Nanobody mutations against Pancreas/duodenum homeobox protein 1

The target is Pancreas/duodenum homeobox protein 1: MQAPDTNTFAALFERETLDRIFPADRADRFFEALLGDPEEGAYDIRLRYNSFQNGQLLFDLELHQRPKKCLACNLTYGLPTVFARHPIINVQEVVDQIGRLLEGRGHCKGWTLGATQERSRKLHIVPLIIDWEA

Starting nanobody, numbered sequentially along its chain: QVQLQESGGGLVQAGGSLRLSCAAAGRTDSTEYMGWFRQAPGKEREFVGTMFLIAGVTYYADSVKGRFIISRDNAKNTVYLQMNSLKPEDTAVYYCAAAEFVPGSPEIEIYWGQGTQVTVSS

Modelled complex:
């Protein structure tokens, strides 16, 4: 049995498509609600496709440090718990949109957010793990 | 509805400390985060710090980072602001805020306390 073709999924999950699913202003709205001013937020949030492995679609919520801000000065390790239930981040809506894009190719069985990964001082990742049944 | 009661404000000399309290009343099952804002005379209200209650994660304005510490007492539904190394620039009315998720909606409602005066003399 051949593994699903990752090039097919990569073609579906282009940056423009994912930016429509998770628009850049969602981070601004998150910080406006939290801080009263979106300009005080330390990072942008972008949704990016990672891979399909072992029946799971893997995406990254990428936390990109904004100019003149300090991403590492903020405790991002608690963010998976915060994001998983936050109505502005709205992970369930993201998963629903991904499911609609893949209609006819399977369905989502559930999802979780993984532990924050520090890729650099300017980039932290919150993995989005979608259990997928073909 | 959430009702917020601040306490602990007062007059303090520069370099001193104060601890503000914010007690939440009125069933806060959906309260996601609580925090502090301040407004000095003639200035806009500005963010001071907040805590996401479910994870205990804090976020502070740069101007207070390292000097102010938010903590909580889960049993009392109370959030504290420990203000250390106070400066005259910290003089303001301090407001507690609480954010609640609206059921069935992506919107967040923010509730405000009445404020407590903090005055730091030089």
């Amino acid at each position: 049995m051949q593994a699903p073709d990752t090039n097919t999924f990569a073609a579906l999950f282009e940056r423009e498509t994912l930016d429509r699913i998770f628009p850049a202003d969602r981070a601004d709205r998150f910080f406006e609600a939290l801080l009263g001013d979106p300009e005080e937020g330390a990072y942008d949030i972008r949704l990016r496709y990672n891979s399909f492995q072992n029946g799971q679609l893997l995406f990254d919520l990428e936390l990109h440090q904004r100019p003149k801000k300090c991403l590492a000065c903020n405790l991002t390790y608690g963010l998976p718990t915060v994001f998983a239930r936050h109505p502005i981040i709205n992970v369930q809506e993201v998963v629903d949109q991904i499911g609609r894009l893949l209609e006819g190719r399977g369905h989502c069985k559930g999802w979780t957010l993984g532990a924050t990964q520090e890729r650099s001082r300017k980039l932290h990742i919150v993995p989005l793990i979608i259990d997928w049944e073909a | 509805q959430v009702q917020l009661q601040e306490s602990g404000g007062g007059l303090v000399q520069a370099g001193g400390s104060l601890r503000l309290s914010c007690a939440a009343a009125g069933r806060t099952d959906s309260t996601e985060y609580m925090g502090w804002f301040r407004q000095a005379p003639g200035k806009e209200r500005e963010f001071v710090g907040t805590m996401f209650l479910i994870a205990g994660v804090t976020y502070y304005a740069d101007s207070v980072k390292g000097r102010f510490i938010i903590s909580r007492d889960n049993a009392k539904n109370t959030v504290y602001l420990q203000m250390n190394s106070l400066k005259p620039e910290d003089t303001a009315v301090y407001y507690c805020a609480a954010a609640e998720f609206v059921p069935g909606s992506p919107e967040i409602e923010i509730y405000w306390g009445q404020g407590t005066q903090v005055t730091v003399s030089s």

All structures here are computed rather than measured, so every effect on binding is a prediction.

1. What do Y33I, T50K and Y59E do to the starting nanobody? Prediction: Predicted affinity falls sharply, and the start remains the working design. All three original side chains touch target Leu34, and binder Tyr59 also meets target Phe31 and Leu35. The candidate cannot be placed reliably, perhaps because two new charges face this hydrophobic patch.

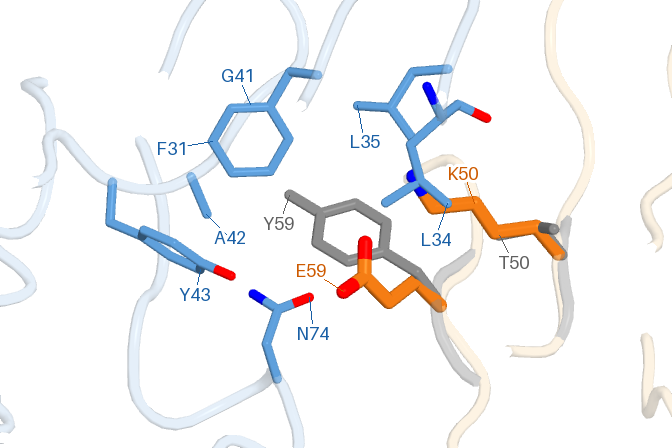
Y59E and T50K overlaid on the earlier pose, with old side chains gray, new ones orange and target residues, including Phe31, Leu34 and Leu35, blue. In every panel, a dashed line is a polar contact in that particular model; the text counts only contacts that most of the models share.

2. How do I54L, F101M and I108L fare? Prediction: The set is predicted to be very damaging and is dropped. Originally, binder Ile54 touches target Thr81 and Arg85, while binder Phe101 and Ile108 together cover target His86, Pro87 and Ile88. No convincing complex emerges with the replacements, suggesting that shape matters as well as hydrophobicity.

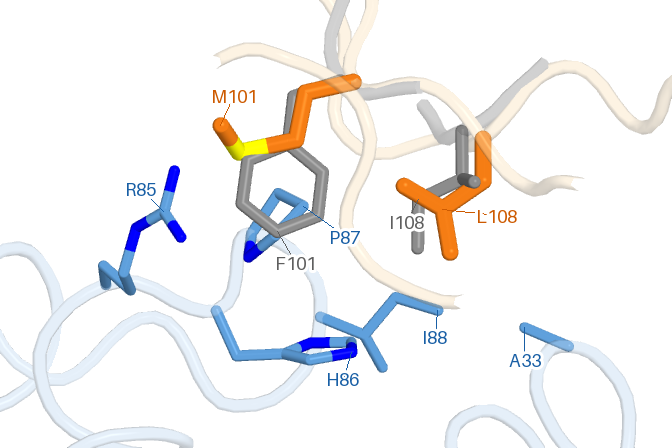
I108L and F101M near target His86, Pro87 and Ile88.

3. What follows from T31I? Prediction: Predicted affinity rises, and this becomes the working design. Neither side chain at this CDR1 position contacts the target consistently. Binder Phe101 gains contact with target Arg85, so the benefit may be indirect.

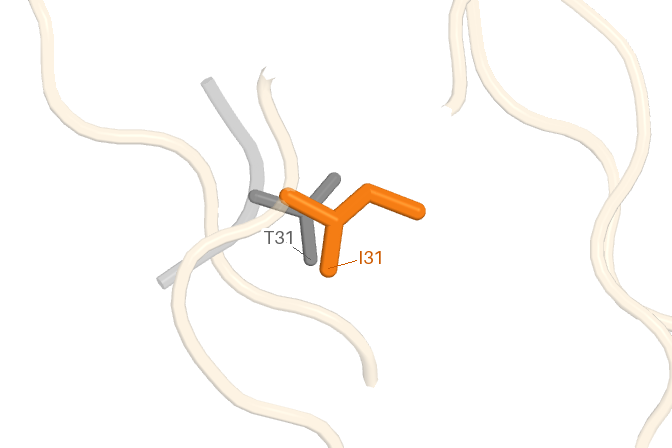
T31I, with no target residue close enough to draw.

4. What does I110R do in CDR3? Prediction: It is predicted to be tolerated, with little change, and is not kept. Isoleucine only grazes target Ala33, whereas arginine hydrogen-bonds to its backbone. Binder Ile108 loses target Pro87, possibly offsetting that bond.

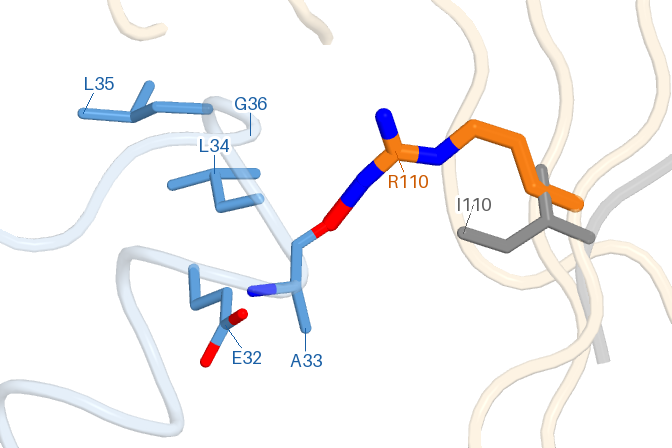
I110R beside target Glu32, Ala33 and Leu34.

5. How does P106M, also in CDR3, compare? Prediction: Predicted affinity is essentially unchanged, so proline stays. Methionine rests against target Pro87 and Ile88, which proline merely brushes, but the fuller contact brings no clear advantage.

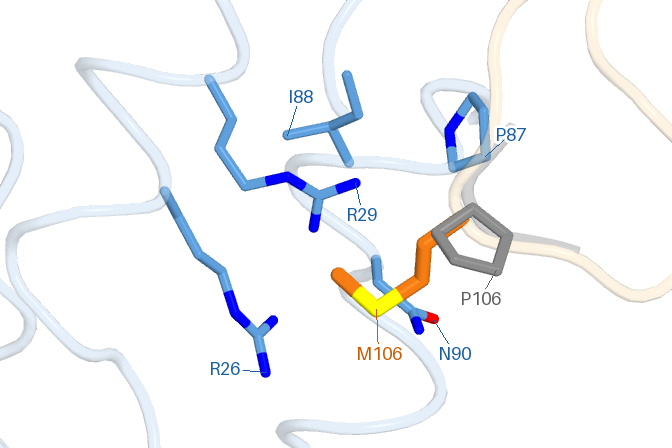
P106M near target Arg29, Pro87 and Ile88.

6. What is the effect of I54R in CDR2? Prediction: The predicted effect is strongly negative, and the mutation is discarded. Isoleucine lies against target Thr81 and Arg85, while arginine leaves the binding arrangement uncertain. Repulsion from target Arg85 is a plausible cause.

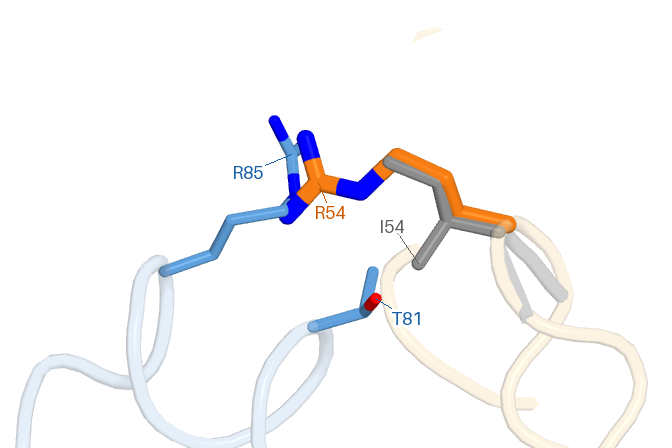
I54R overlaid on the earlier pose beside target Thr81 and Arg85.

7. What happens with F101L in CDR3? Prediction: Predicted affinity is far lower, so phenylalanine stays. Its ring spans target Arg85, His86 and Pro87, and the leucine candidate has no dependable placement. This stretch probably needs a broader, flatter side chain than leucine.

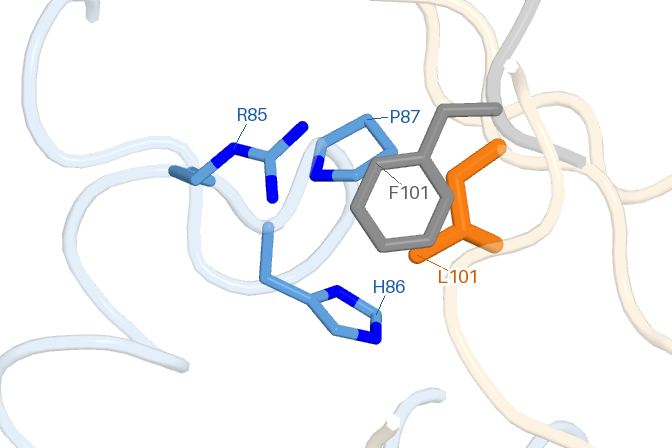
F101L beside target Arg85, His86 and Pro87.

8. How do I54P, Y59K, S105H and I110T act together? Prediction: They are predicted to be very harmful, and none is kept. Binder Ser105 and Ile110 have little contact to lose, but Ile54 meets target Thr81 and Arg85, and binder Tyr59 meets target Phe31, Leu35 and Asn74. The new contacts are unresolved. Lysine may suit that largely nonpolar site poorly, or proline may distort CDR2.

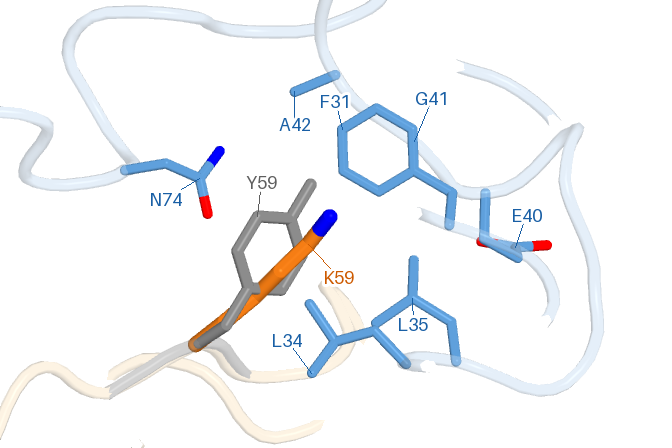
Y59K overlaid on the earlier pose near target Phe31, Leu35 and Asn74.

9. What comes of A55S in CDR2? Prediction: Predicted affinity falls steeply, and alanine is retained. Its methyl group sits against target Thr81, whereas serine yields no trustworthy arrangement. Burying a hydroxyl without a partner could be costly, though the contacts do not explain so large a loss.

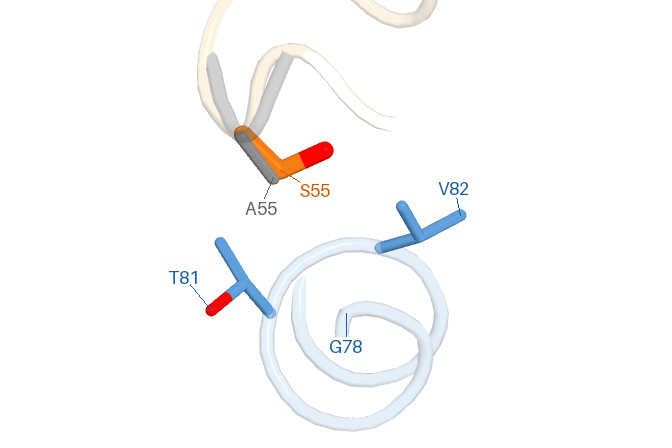
A55S overlaid on the earlier pose near target Gly78, Thr81 and Val82.

10. How does Y33N fare in CDR1? Prediction: The predicted effect is negative, so tyrosine stays. Both side chains touch target Leu34, but small, polar asparagine probably covers it less well. New binder contacts with target Ala42, Cys73 and Asn74 do not compensate.

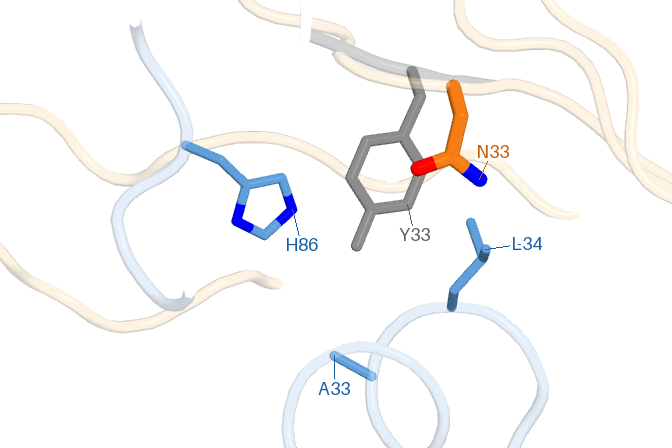
Y33N beside target Ala33, Leu34 and His86.

11. What do Y33R, F52L, F101L and P106E produce? Prediction: Predicted affinity is much lower, and the set is rejected. In the working design, binder Tyr33 and Phe52 share target Leu34, with the latter ring also reaching target Phe30 and Val82. The candidate loses three aromatic rings and cannot be positioned with confidence. F101L, already costly alone, may be explanation enough.

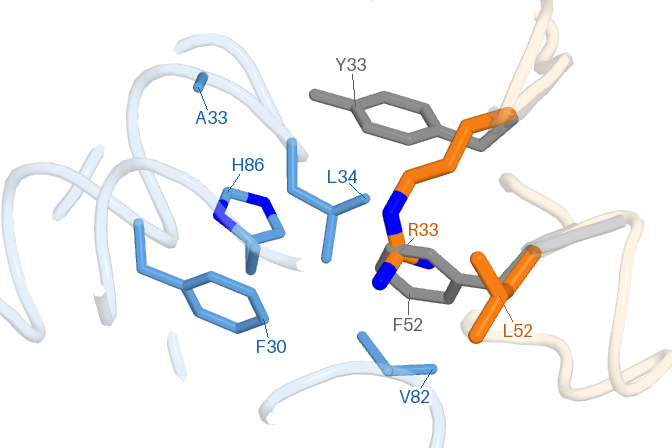
Y33R and F52L overlaid on the earlier pose near target Phe30, Leu34 and Val82.

12. What does I54T change? Prediction: It is predicted to be harmful and is not adopted. Threonine only skims target Thr81 and Arg85, where isoleucine makes firm contact. In this pose, the shorter side chain seems to give up useful packing, although it costs less than arginine.

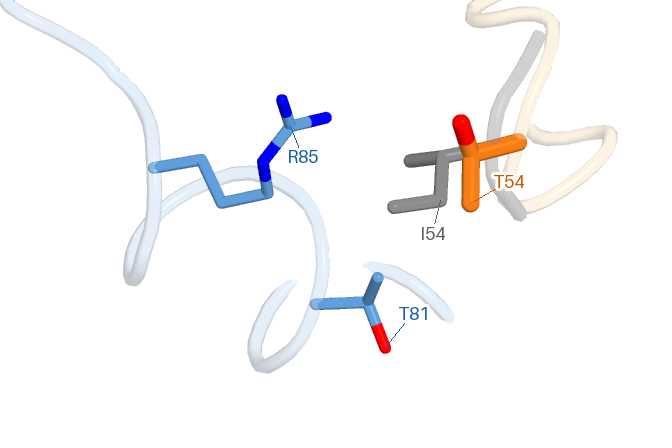
I54T beside target Thr81 and Arg85.

13. How do Y33L, F101T and P106D compare with the working design? Prediction: Their predicted effect is severely negative, and they are set aside. Binder Tyr33 on target Leu34 and binder Phe101 on target Arg85 through Pro87 give way to smaller residues, and no credible complex results. The lost rings are likely contributors, though the new charge cannot be excluded.

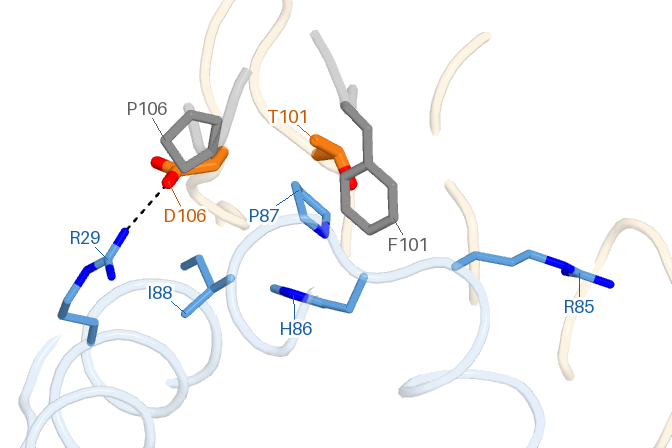
F101T and P106D near target Arg85, His86, Pro87 and Ile88.

14. What results from E32D, Y59F, P106Y and I110R? Prediction: The combination is predicted to be advantageous and becomes the working design. The pose shifts, and binder Asp32 lacks the salt bridge that glutamate makes with target Arg85. Binder Phe59 trades tyrosine's contacts, including a hydrogen bond to the target Ala42 backbone, for target Leu34, Leu79 and Val82, a nonpolar cluster that plausibly suits a ring without a hydroxyl. Binder Tyr106 hydrogen-bonds to target Arg26 and touches Arg29 and Ile88, while binder Arg110 bonds to the backbone of target Glu32 and Ala33. No single mutation can be credited.

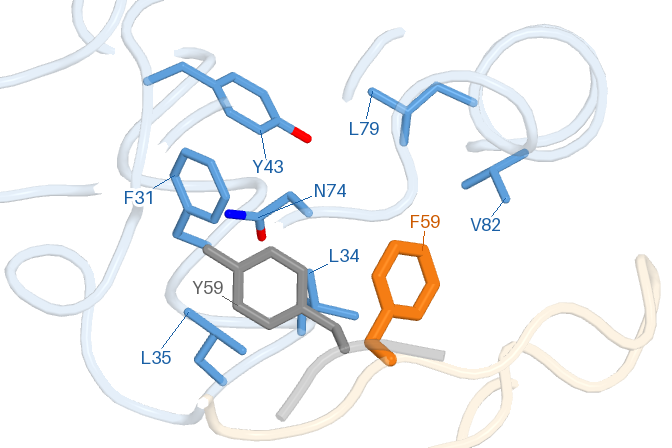
Y59F among target residues including Leu34, Leu79 and Val82.

15. What does F59L do in CDR2? Prediction: Predicted affinity falls a long way, so phenylalanine is retained. Leucine keeps target Leu34 but loses Leu79 and Val82, and binder Tyr33 loses its hydrogen bond to target His86. The ring's reach appears necessary to span the cluster.

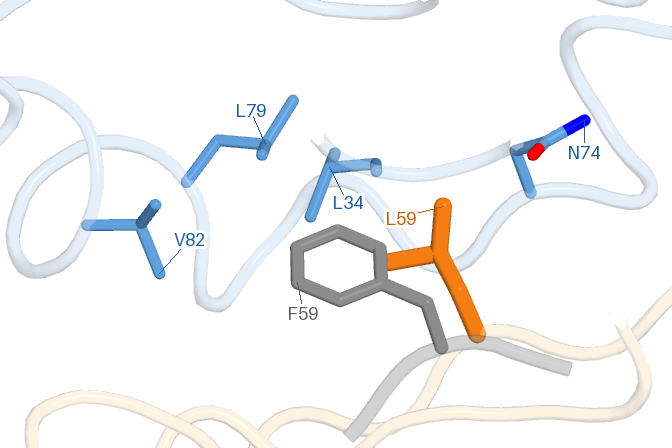
F59L near target Leu34, Leu79 and Val82.

16. How do F52V, I54A and Y106L fare? Prediction: Predicted affinity is higher, and all three enter the working design. Binder Val52 keeps target Val82 but gives up Arg85 and His86, and binder Ala54 also releases target Arg85. Binder Leu106 leaves target Arg26 and Arg29 to lie on Pro87 and Ile88. Elsewhere, binder Val57 gains target Gly78, and binder Phe101 gains target Ala33. Smaller side chains may let the loops settle better, but their separate effects are unknown.

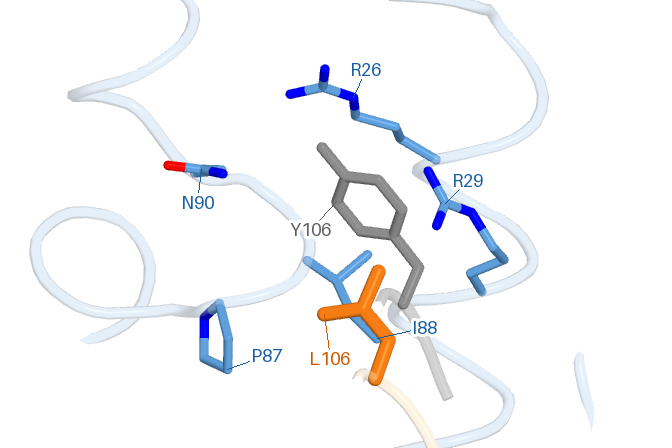
Y106L near target Arg26, Arg29, Pro87 and Ile88.

17. What is the effect of V52F, A54I and E107S? Prediction: The set is predicted to be damaging and is not kept. Binder Phe52 and Ile54 regain target Arg85, but binder Val57 loses target Gly78, and binder Leu106 exchanges target Pro87 for Arg29. Added CDR2 bulk may unsettle the fit. Binder position 107 has no lasting contact either way, though its lost charge could matter.

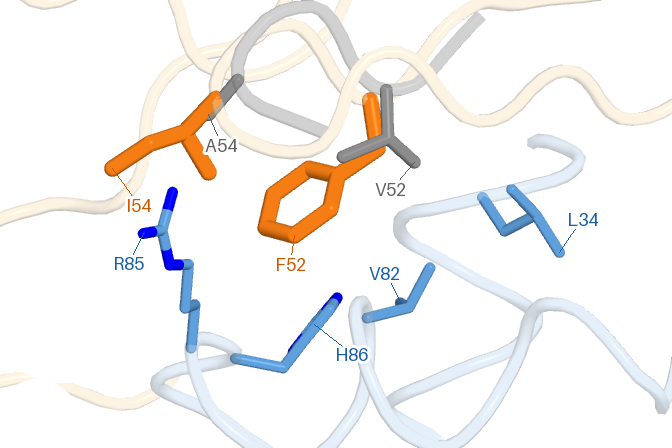
V52F and A54I near target Val82, Arg85 and His86.

Candidate 16 is the best overall, with predicted affinity far above the start and an interface modelled with moderate confidence. It carries T31I, E32D, F52V, I54A, Y59F, P106L and I110R.

Final sequence: QVQLQESGGGLVQAGGSLRLSCAAAGRTDSIDYMGWFRQAPGKEREFVGTMVLAAGVTFYADSVKGRFIISRDNAKNTVYLQMNSLKPEDTAVYYCAAAEFVPGSLEIERYWGQGTQVTVSS

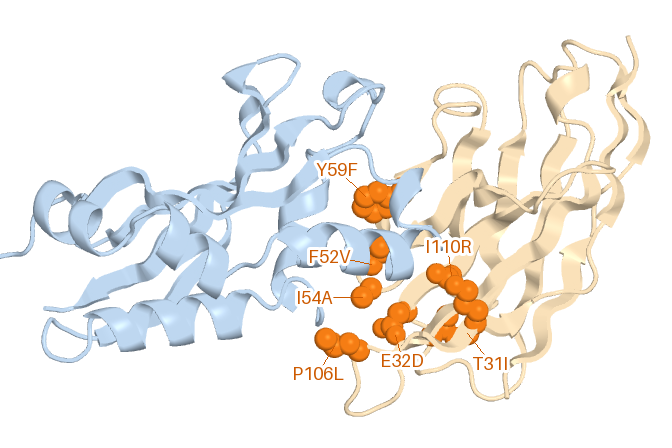
The final complex, with the target pale blue, the binder pale orange and side chains that differ from the start as orange spheres.

The predictions favor a mostly hydrophobic interface built around three binder rings: Tyr33 on target Ala33 and Leu34, with a hydrogen bond to His86; binder Phe59 across target Leu34, Leu79 and Val82; and binder Phe101 on target Ala33 and His86 through Ile88. They also favor alanine at binder position 55, against target Thr81, and isoleucine at binder position 31, outside the contact surface.

Other preferences have support only in combination: small nonpolar residues at binder positions 52 and 54, leucine at 106 against target Pro87 and Ile88, and arginine at binder position 110 bonding to the target backbone. The predictions argue against replacing the three rings with nonaromatic side chains, putting arginine or threonine at binder position 54, or putting serine at 55. Charges facing the target's Leu34 patch also look unfavorable, though they appear only alongside other mutations.